The target is the formylation region of the bacterial AICARFT/IMPCHase bienzyme.

Target sequence: MLLMKKKITKKIHRALISVFNKDGLEEIVKLLNEHKVKIISTGGTAEFIRKLKIPVTEVETITNFPAVFGGRVKTLQPQIFGGILNRRDNLDDQKEKAKHKIEDIDLVIVDLYPFAETLAKYGNEPSFAKASEGEEEIIEKIDIGGVALIRAAAKNFKDVVVIQQVFTTLP

Starting nanobody, numbered sequentially along the chain: EVQLVESGGGQVETGGSLRLSCQASGSTSSILLMAWFRQRPGKEREFVATITWVFGRATYGSSVKGRFTISRDNAKSTVYLQMNSLKPEDTAVYYCYAISVDSRSWGQGTQVTVSS

This is the structural model for those sequences.
Amino acid sequence: MLLMKKKITKKIHRALISVFNKDGLEEIVKLLNEHKVKIISTGGTAEFIRKLKIPVTEVETITNFPAVFGGRVKTLQPQIFGGILNRRDNLDDQKEKAKHKIEDIDLVIVDLYPFAETLAKYGNEPSFAKASEGEEEIIEKIDIGGVALIRAAAKNFKDVVVIQQVFTTLP
Amino acid sequence: EVQLVESGGGQVETGGSLRLSCQASGSTSSILLMAWFRQRPGKEREFVATITWVFGRATYGSSVKGRFTISRDNAKSTVYLQMNSLKPEDTAVYYCYAISVDSRSWGQGTQVTVSS
């Protein structure tokens, strides 16, 4: 009990980062790199990190599967979710992890696209043409991967840290 | 490793205010976020507030939103919890919590007692 209260040391070795808003991202990726944390990312986040000359591994390299369907499917892969969901102190999970060559993901940094704000902006427009255009934009803003990543990290909160950066609500 | 020391607890009347502090020491450059939790008598430890270290983004538990404010001073490696409009239900041991790249640390806690 006293040892449990003192601390539980869970070193962060590998982080998955996928954010729309890059504010503060430079500082945190530099911090992670200084501590030798491997960074996994995709899309514009990976390009941003690469421009900082910080090593980043593309999700597609981990999954051996490209982003498809306009990016709707990129992080919804066993290698990503297995890295998050495996229980580090469970022997059966560790055997399955090794069998399938899944590596741990210890930190998940994501933001959620402000879907509620987008829906409020377009949801009551009277024009059929603009409503149709707004519906397509709203639909593509539904962030399935980001929500699933947050839920997965929360389900395995003992082993995985999730840092959520939410867009500030417009005043 | 990161070590955490809370201060600022005490006794206050309903409607009053207190400000808690939590100073981090050790490997403070590796801190990713800091948080406050509390354990009310006979209850499980519950989330109060968190602040991301780099982003400065604060999030609150529903029972304290609008009354409590978390803030940080990165230069002093310190987080604060300003508690206003205190209620008897806010009586608890308040714990500081830090997540860093290399560890997750709890403070020893500080007692807050809100009297009628």

All structures and binding changes here are computed predictions, not laboratory measurements.

The first candidate is Ser29Met + Val101Ala. Verdict: a large predicted loss. In the parent sequence, binder Ser29 grazes target Leu31, while Val101 in CDR3 rests against target His35 and shares a backbone hydrogen bond with target Ile12. The variant cannot be placed reliably on the target. Alanine may leave too little side chain to anchor the loop, but either mutation could be responsible.

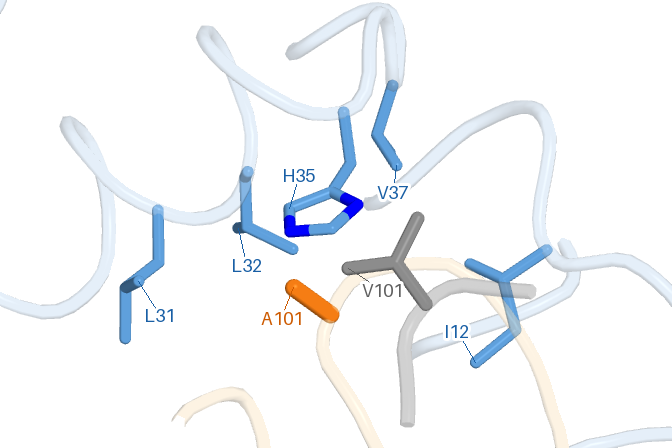
Val101Ala near target Ile12, Leu31, Leu32 and His35, with the old side chain gray, the new one orange and target residues blue. These views use one predicted model apiece and draw its polar contacts as dashes; the text goes by what most predictions agree on, which may be fewer bonds.

For Arg104His, predicted affinity goes down. This CDR3 residue trades its contact with target Lys10 for one with target Val161, and binder Leu32 loses touch with target Ile28. The shorter histidine may lack the reach to lie along the lysine. Arginine stays.

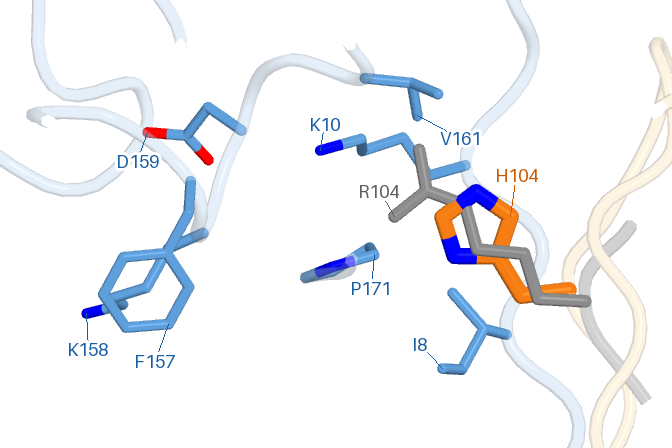
Arg104His with target Ile8, Lys10 and Val161.

What Ser29Thr + Asp102Ser does to predicted binding is essentially nothing. Binder position 29 still grazes target Leu31, and CDR3 position 102 still only skims target Thr9, Lys10 and Lys11. Binder Ser103 gains contact with target Thr9, while binder Phe55 loses target Asp23. Both mutated positions seem loosely engaged at this stage, and neither change is kept.

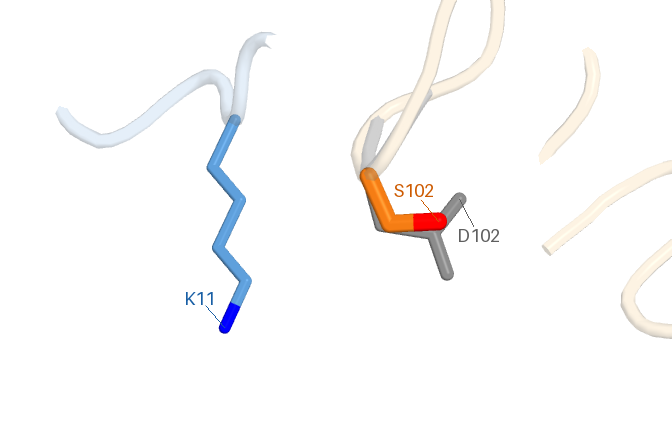
Asp102Ser beside target Lys11.

The Ile99Glu variant is predicted to bind less tightly than the parent sequence. Either side chain at this CDR3 position lies against target Val161, but glutamate brings a charge to a nonpolar partner that probably cannot repay the cost of shedding water. Binder Leu32 and Phe55 also lose their respective contacts with target Ile28 and Asp23. Isoleucine stays.

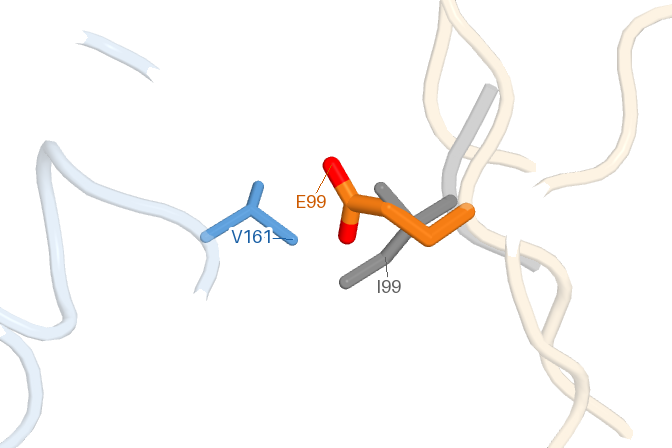
Ile99Glu beside target Val161.

Bottom line on Val54Trp: predicted binding is about the same. In CDR2, valine touches target Gly24 and Glu27, whereas tryptophan lies along the target helix at Glu27, Ile28 and Leu31. There is evidently room for a large ring, but extra hydrophobic contact does not automatically help. Valine is retained.

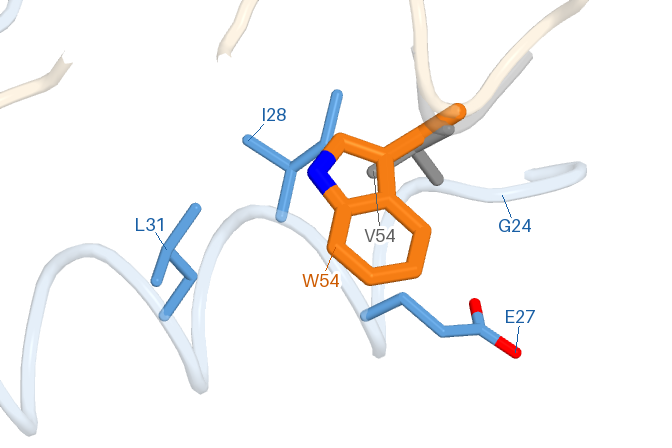
Val54Trp with target Gly24, Glu27, Ile28 and Leu31.

Next comes Ser29Arg + Val101Ile. Verdict: a predicted gain. Binder Ile101 keeps the backbone bond to target Ile12 and the contact with target His35, and its extra carbon extends the packing to target Leu31 and Leu32. Arg29 in CDR1 still grazes target Leu31 and now approaches the oppositely charged target Glu34, while binder Phe55 loses target Asp23. Fuller hydrophobic packing is a plausible cause, though the two mutations are not separated. Both enter the parent sequence.

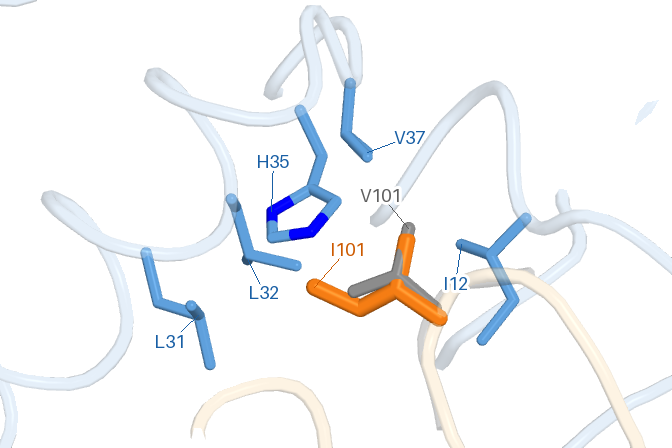
Val101Ile with target Ile12, Leu31, Leu32 and His35.

With Ser30Pro + Ser100Thr, predicted affinity falls. Proline in CDR1 turns a light touch on target Leu31 and His35 into closer packing, and binder position 100 remains at the fringe of target Ile12. However, binder Ile101 loses target Leu32. The rigid proline may gain its contacts at that neighbor's expense, although the pair leaves the cause open. The parent sequence is unchanged.

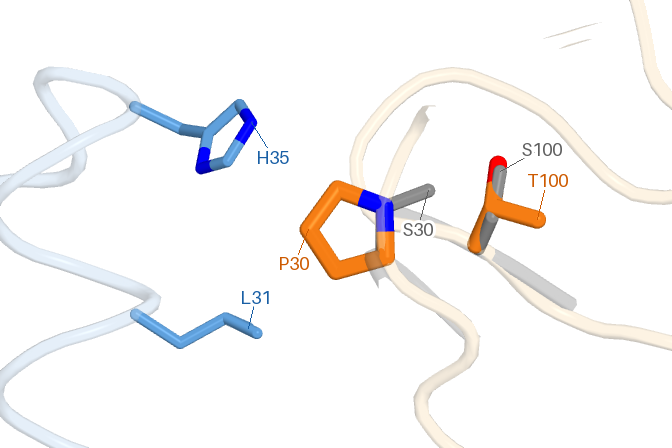
Ser30Pro + Ser100Thr with target Leu31 and His35.

What Leu32Trp + Val54Gln does to predicted binding is reduce it sharply. Binder Leu32 in CDR1 had rested against target Leu107, and binder Val54 against target Gly24 and Glu27, but the variant yields no trustworthy complex. Since position 54 has already accepted a larger residue, crowding at position 32 is a reasonable suspicion. The polarity of glutamine could also matter. Both are dropped.

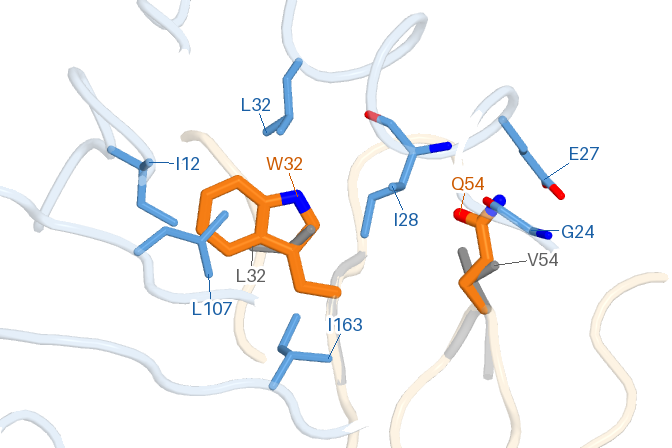
Leu32Trp + Val54Gln laid onto the parent's pose, with target Gly24, Glu27, Ile28 and Leu107.

The Thr52Asp variant is predicted to bind more tightly than the parent sequence. This CDR2 residue touches target Ile163 before and after, and the new charge finds no salt bridge. The changes appear in its neighbors: binder Val54 gains target Ile28 and Ile163, and binder Phe55 exchanges target Gly24 for Val110. Aspartate may favor a loop shape that seats these hydrophobic side chains better. It is carried forward.

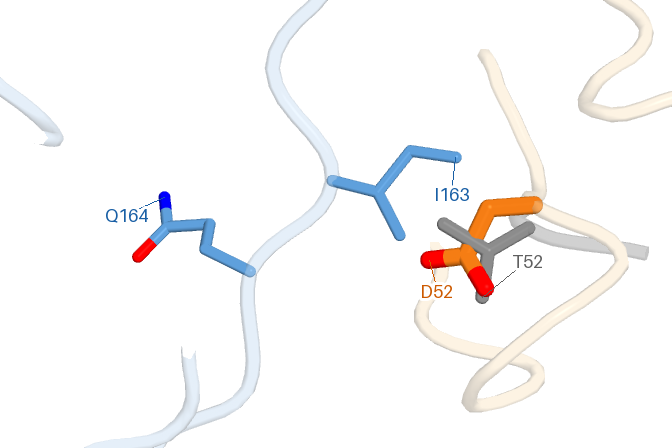
Thr52Asp near target Ile163 and Gln164.

Bottom line on Ile101Arg: much poorer predicted binding. Isoleucine sits against target Leu31, Leu32 and His35 with its backbone bonded to target Ile12, whereas the arginine variant has no dependable placement. A long, charged side chain probably cannot fit this largely nonpolar site. This single mutation shows how sensitive the position is, and isoleucine stays.

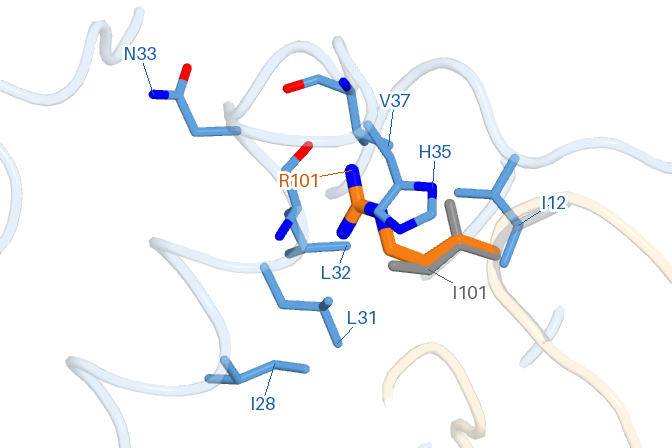
Ile101Arg laid onto the parent's pose, with target Ile12, Leu31, Leu32 and His35.

The next candidate is Asp52Pro + Arg57Phe. Verdict: a predicted loss. Proline keeps the contact with target Ile163. Phe57, also in CDR2, replaces arginine's hydrogen bond to target Gln164 with a backbone one and spreads over target Gln164, Gln165 and Val166. Meanwhile binder Val54 loses target Ile163 and Phe55 loses target Val110 and Gln164, as they shift toward target Gly24, Glu27 and Ile28. Partly undoing the arrangement that came with Asp52 may outweigh the new contacts. Neither mutation is kept.

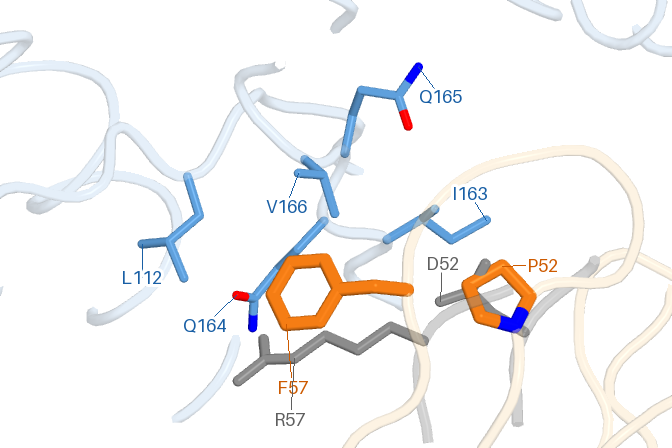
Asp52Pro + Arg57Phe with target Ile163, Gln164, Gln165 and Val166.

For Arg29Pro + Leu33Asp, predicted affinity drops steeply. Binder position 29 still grazes target Leu31, while position 33 goes from a light touch on target Val161 to no lasting contact. These small differences do not explain so large a loss. Proline may distort CDR1, or aspartate may be poorly tolerated beside a nonpolar surface. The parent sequence stands.

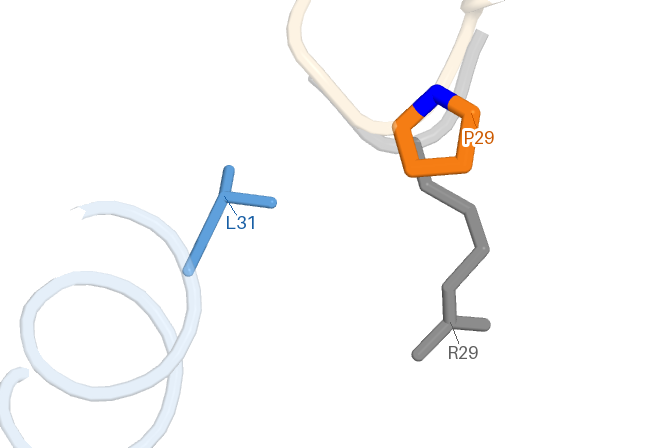
Arg29Pro beside target Leu31.

What Leu33Tyr does to predicted binding is reduce it. Binder Leu33 brushes target Val161, and tyrosine merely brushes target Val161 and Val162. The larger ring finds no snug fit, and its bulk or hydroxyl may be awkward here. Leucine stays.

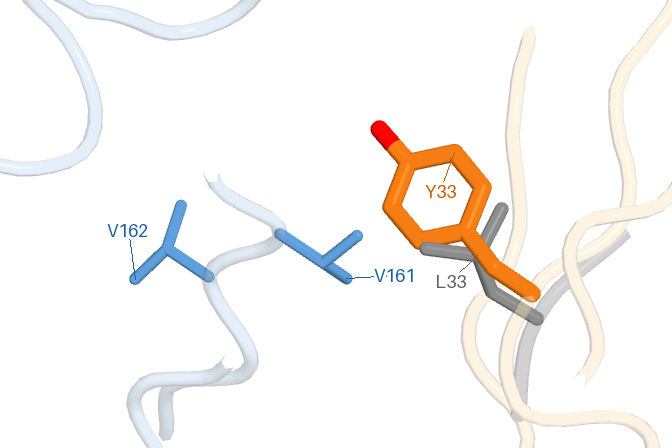
Leu33Tyr with target Val161 and Val162.

The Arg57Thr variant is predicted to bind about as tightly as the parent sequence. Arginine lies against target Gln164 and hydrogen-bonds to it, while threonine gives up the packing but bonds to that residue's backbone. Neither length nor positive charge seems essential at this binder position. With nothing gained, arginine remains.

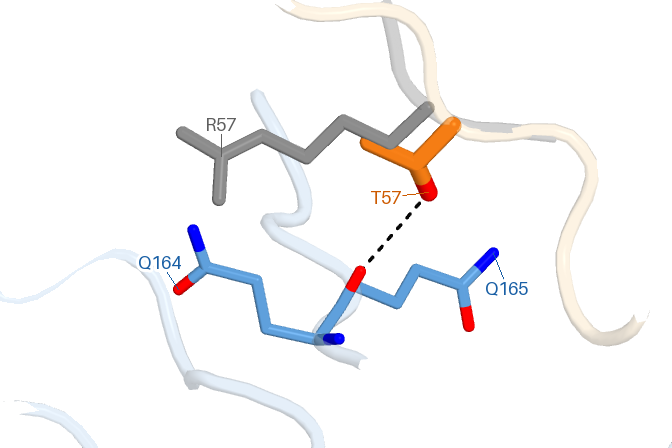
Arg57Thr with target Gln164 and Gln165.

Bottom line on Leu33Phe: poorer predicted binding. Phenylalanine makes firmer contact than leucine, lying against target Val161 and Ile163, so the contacts alone do not explain the loss. Because both aromatic replacements fare worse, ring size or shape is a likelier problem than tyrosine's hydroxyl. Leucine is again retained.

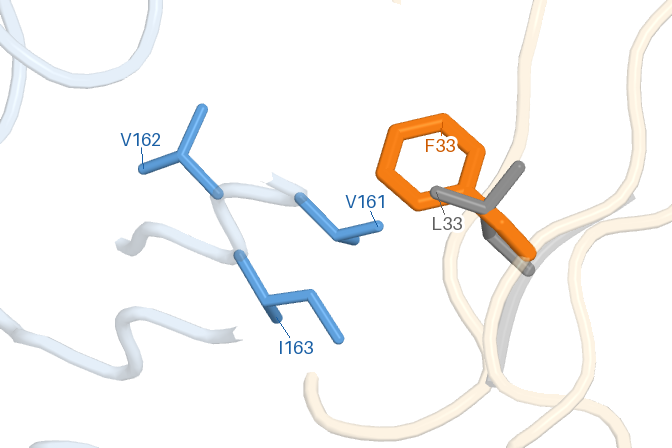
Leu33Phe with target Val161, Val162 and Ile163.

The next candidate is Ser100Thr + Asp102Glu. Verdict: a predicted gain. Binder position 100 still only skims target Ile12. In the parent sequence, Asp102 by now forms a salt bridge with target Lys11 and a hydrogen bond to target His35. The longer glutamate keeps both, packs against those residues and adds a backbone hydrogen bond with target Lys10. Binder Trp106 gains a backbone bond with target Lys6, and binder Arg104 no longer holds its charge close to target Lys10. The contacts point toward glutamate, but neither mutation is tested alone. Both are kept.

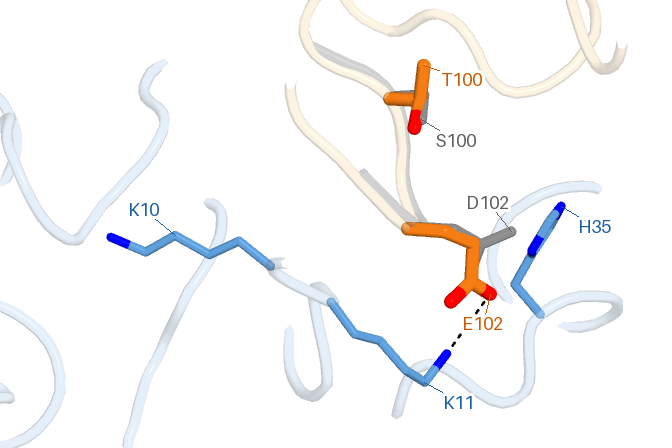
Ser100Thr + Asp102Glu with target Lys10, Lys11 and His35.

The best design therefore carries Ser29Arg + Thr52Asp + Ser100Thr + Val101Ile + Asp102Glu. It is predicted to bind far better than the starting nanobody, with a confidently modelled interface.

Final sequence: EVQLVESGGGQVETGGSLRLSCQASGSTRSILLMAWFRQRPGKEREFVATIDWVFGRATYGSSVKGRFTISRDNAKSTVYLQMNSLKPEDTAVYYCYAITIESRSWGQGTQVTVSS

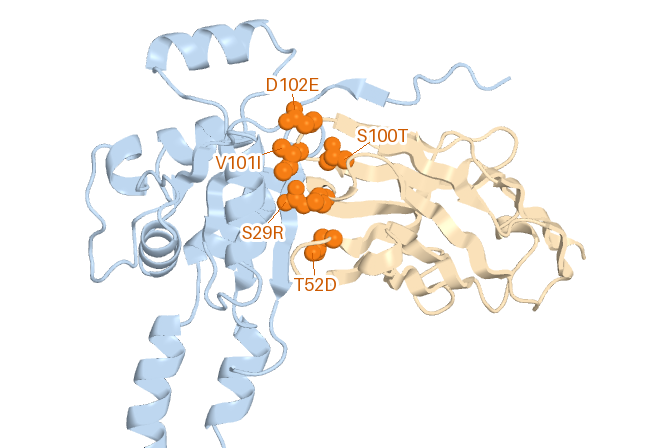
The whole final complex, with the target pale blue, the binder pale orange and side chains that differ from the start as orange spheres.

The predictions favor a binder that covers this target's hydrophobic helix and strand surfaces with well-fitted side chains. Binder position 101 suits a branched, nonpolar residue, with isoleucine meeting target Leu31, Leu32 and His35. Binder Leu32 covers target Leu107, and Ile99 covers target Val161. In CDR2, aspartate at 52 appears to help seat Val54 against target Ile28, Ile109 and Ile163, and Phe55 against target Ile109, Val110 and Ile163 through Gln165.

Around that core, the favored design pairs backbones and complements charges. Binder Ile101, Glu102, Arg104 and Trp106 form backbone hydrogen bonds with target Ile12, Lys10, Ile8 and Lys6, respectively. Acidic binder residues Glu102 and Glu1 form salt bridges with target Lys11 and Lys7, and binder Arg29 forms one with target Glu34. Binder positions 54 and 57 allow some latitude, accepting tryptophan and threonine respectively without predicted gain.

The predictions argue against glutamate at binder position 99, arginine at 101, aromatic rings at 33 and histidine at 104. Alanine at 101, tryptophan at 32, aspartate at 33 and proline at 29, 30 or 52 are also suspect, though each appears only alongside another mutation. Added contact is worth little in these models when it displaces the hydrophobic contacts already in place.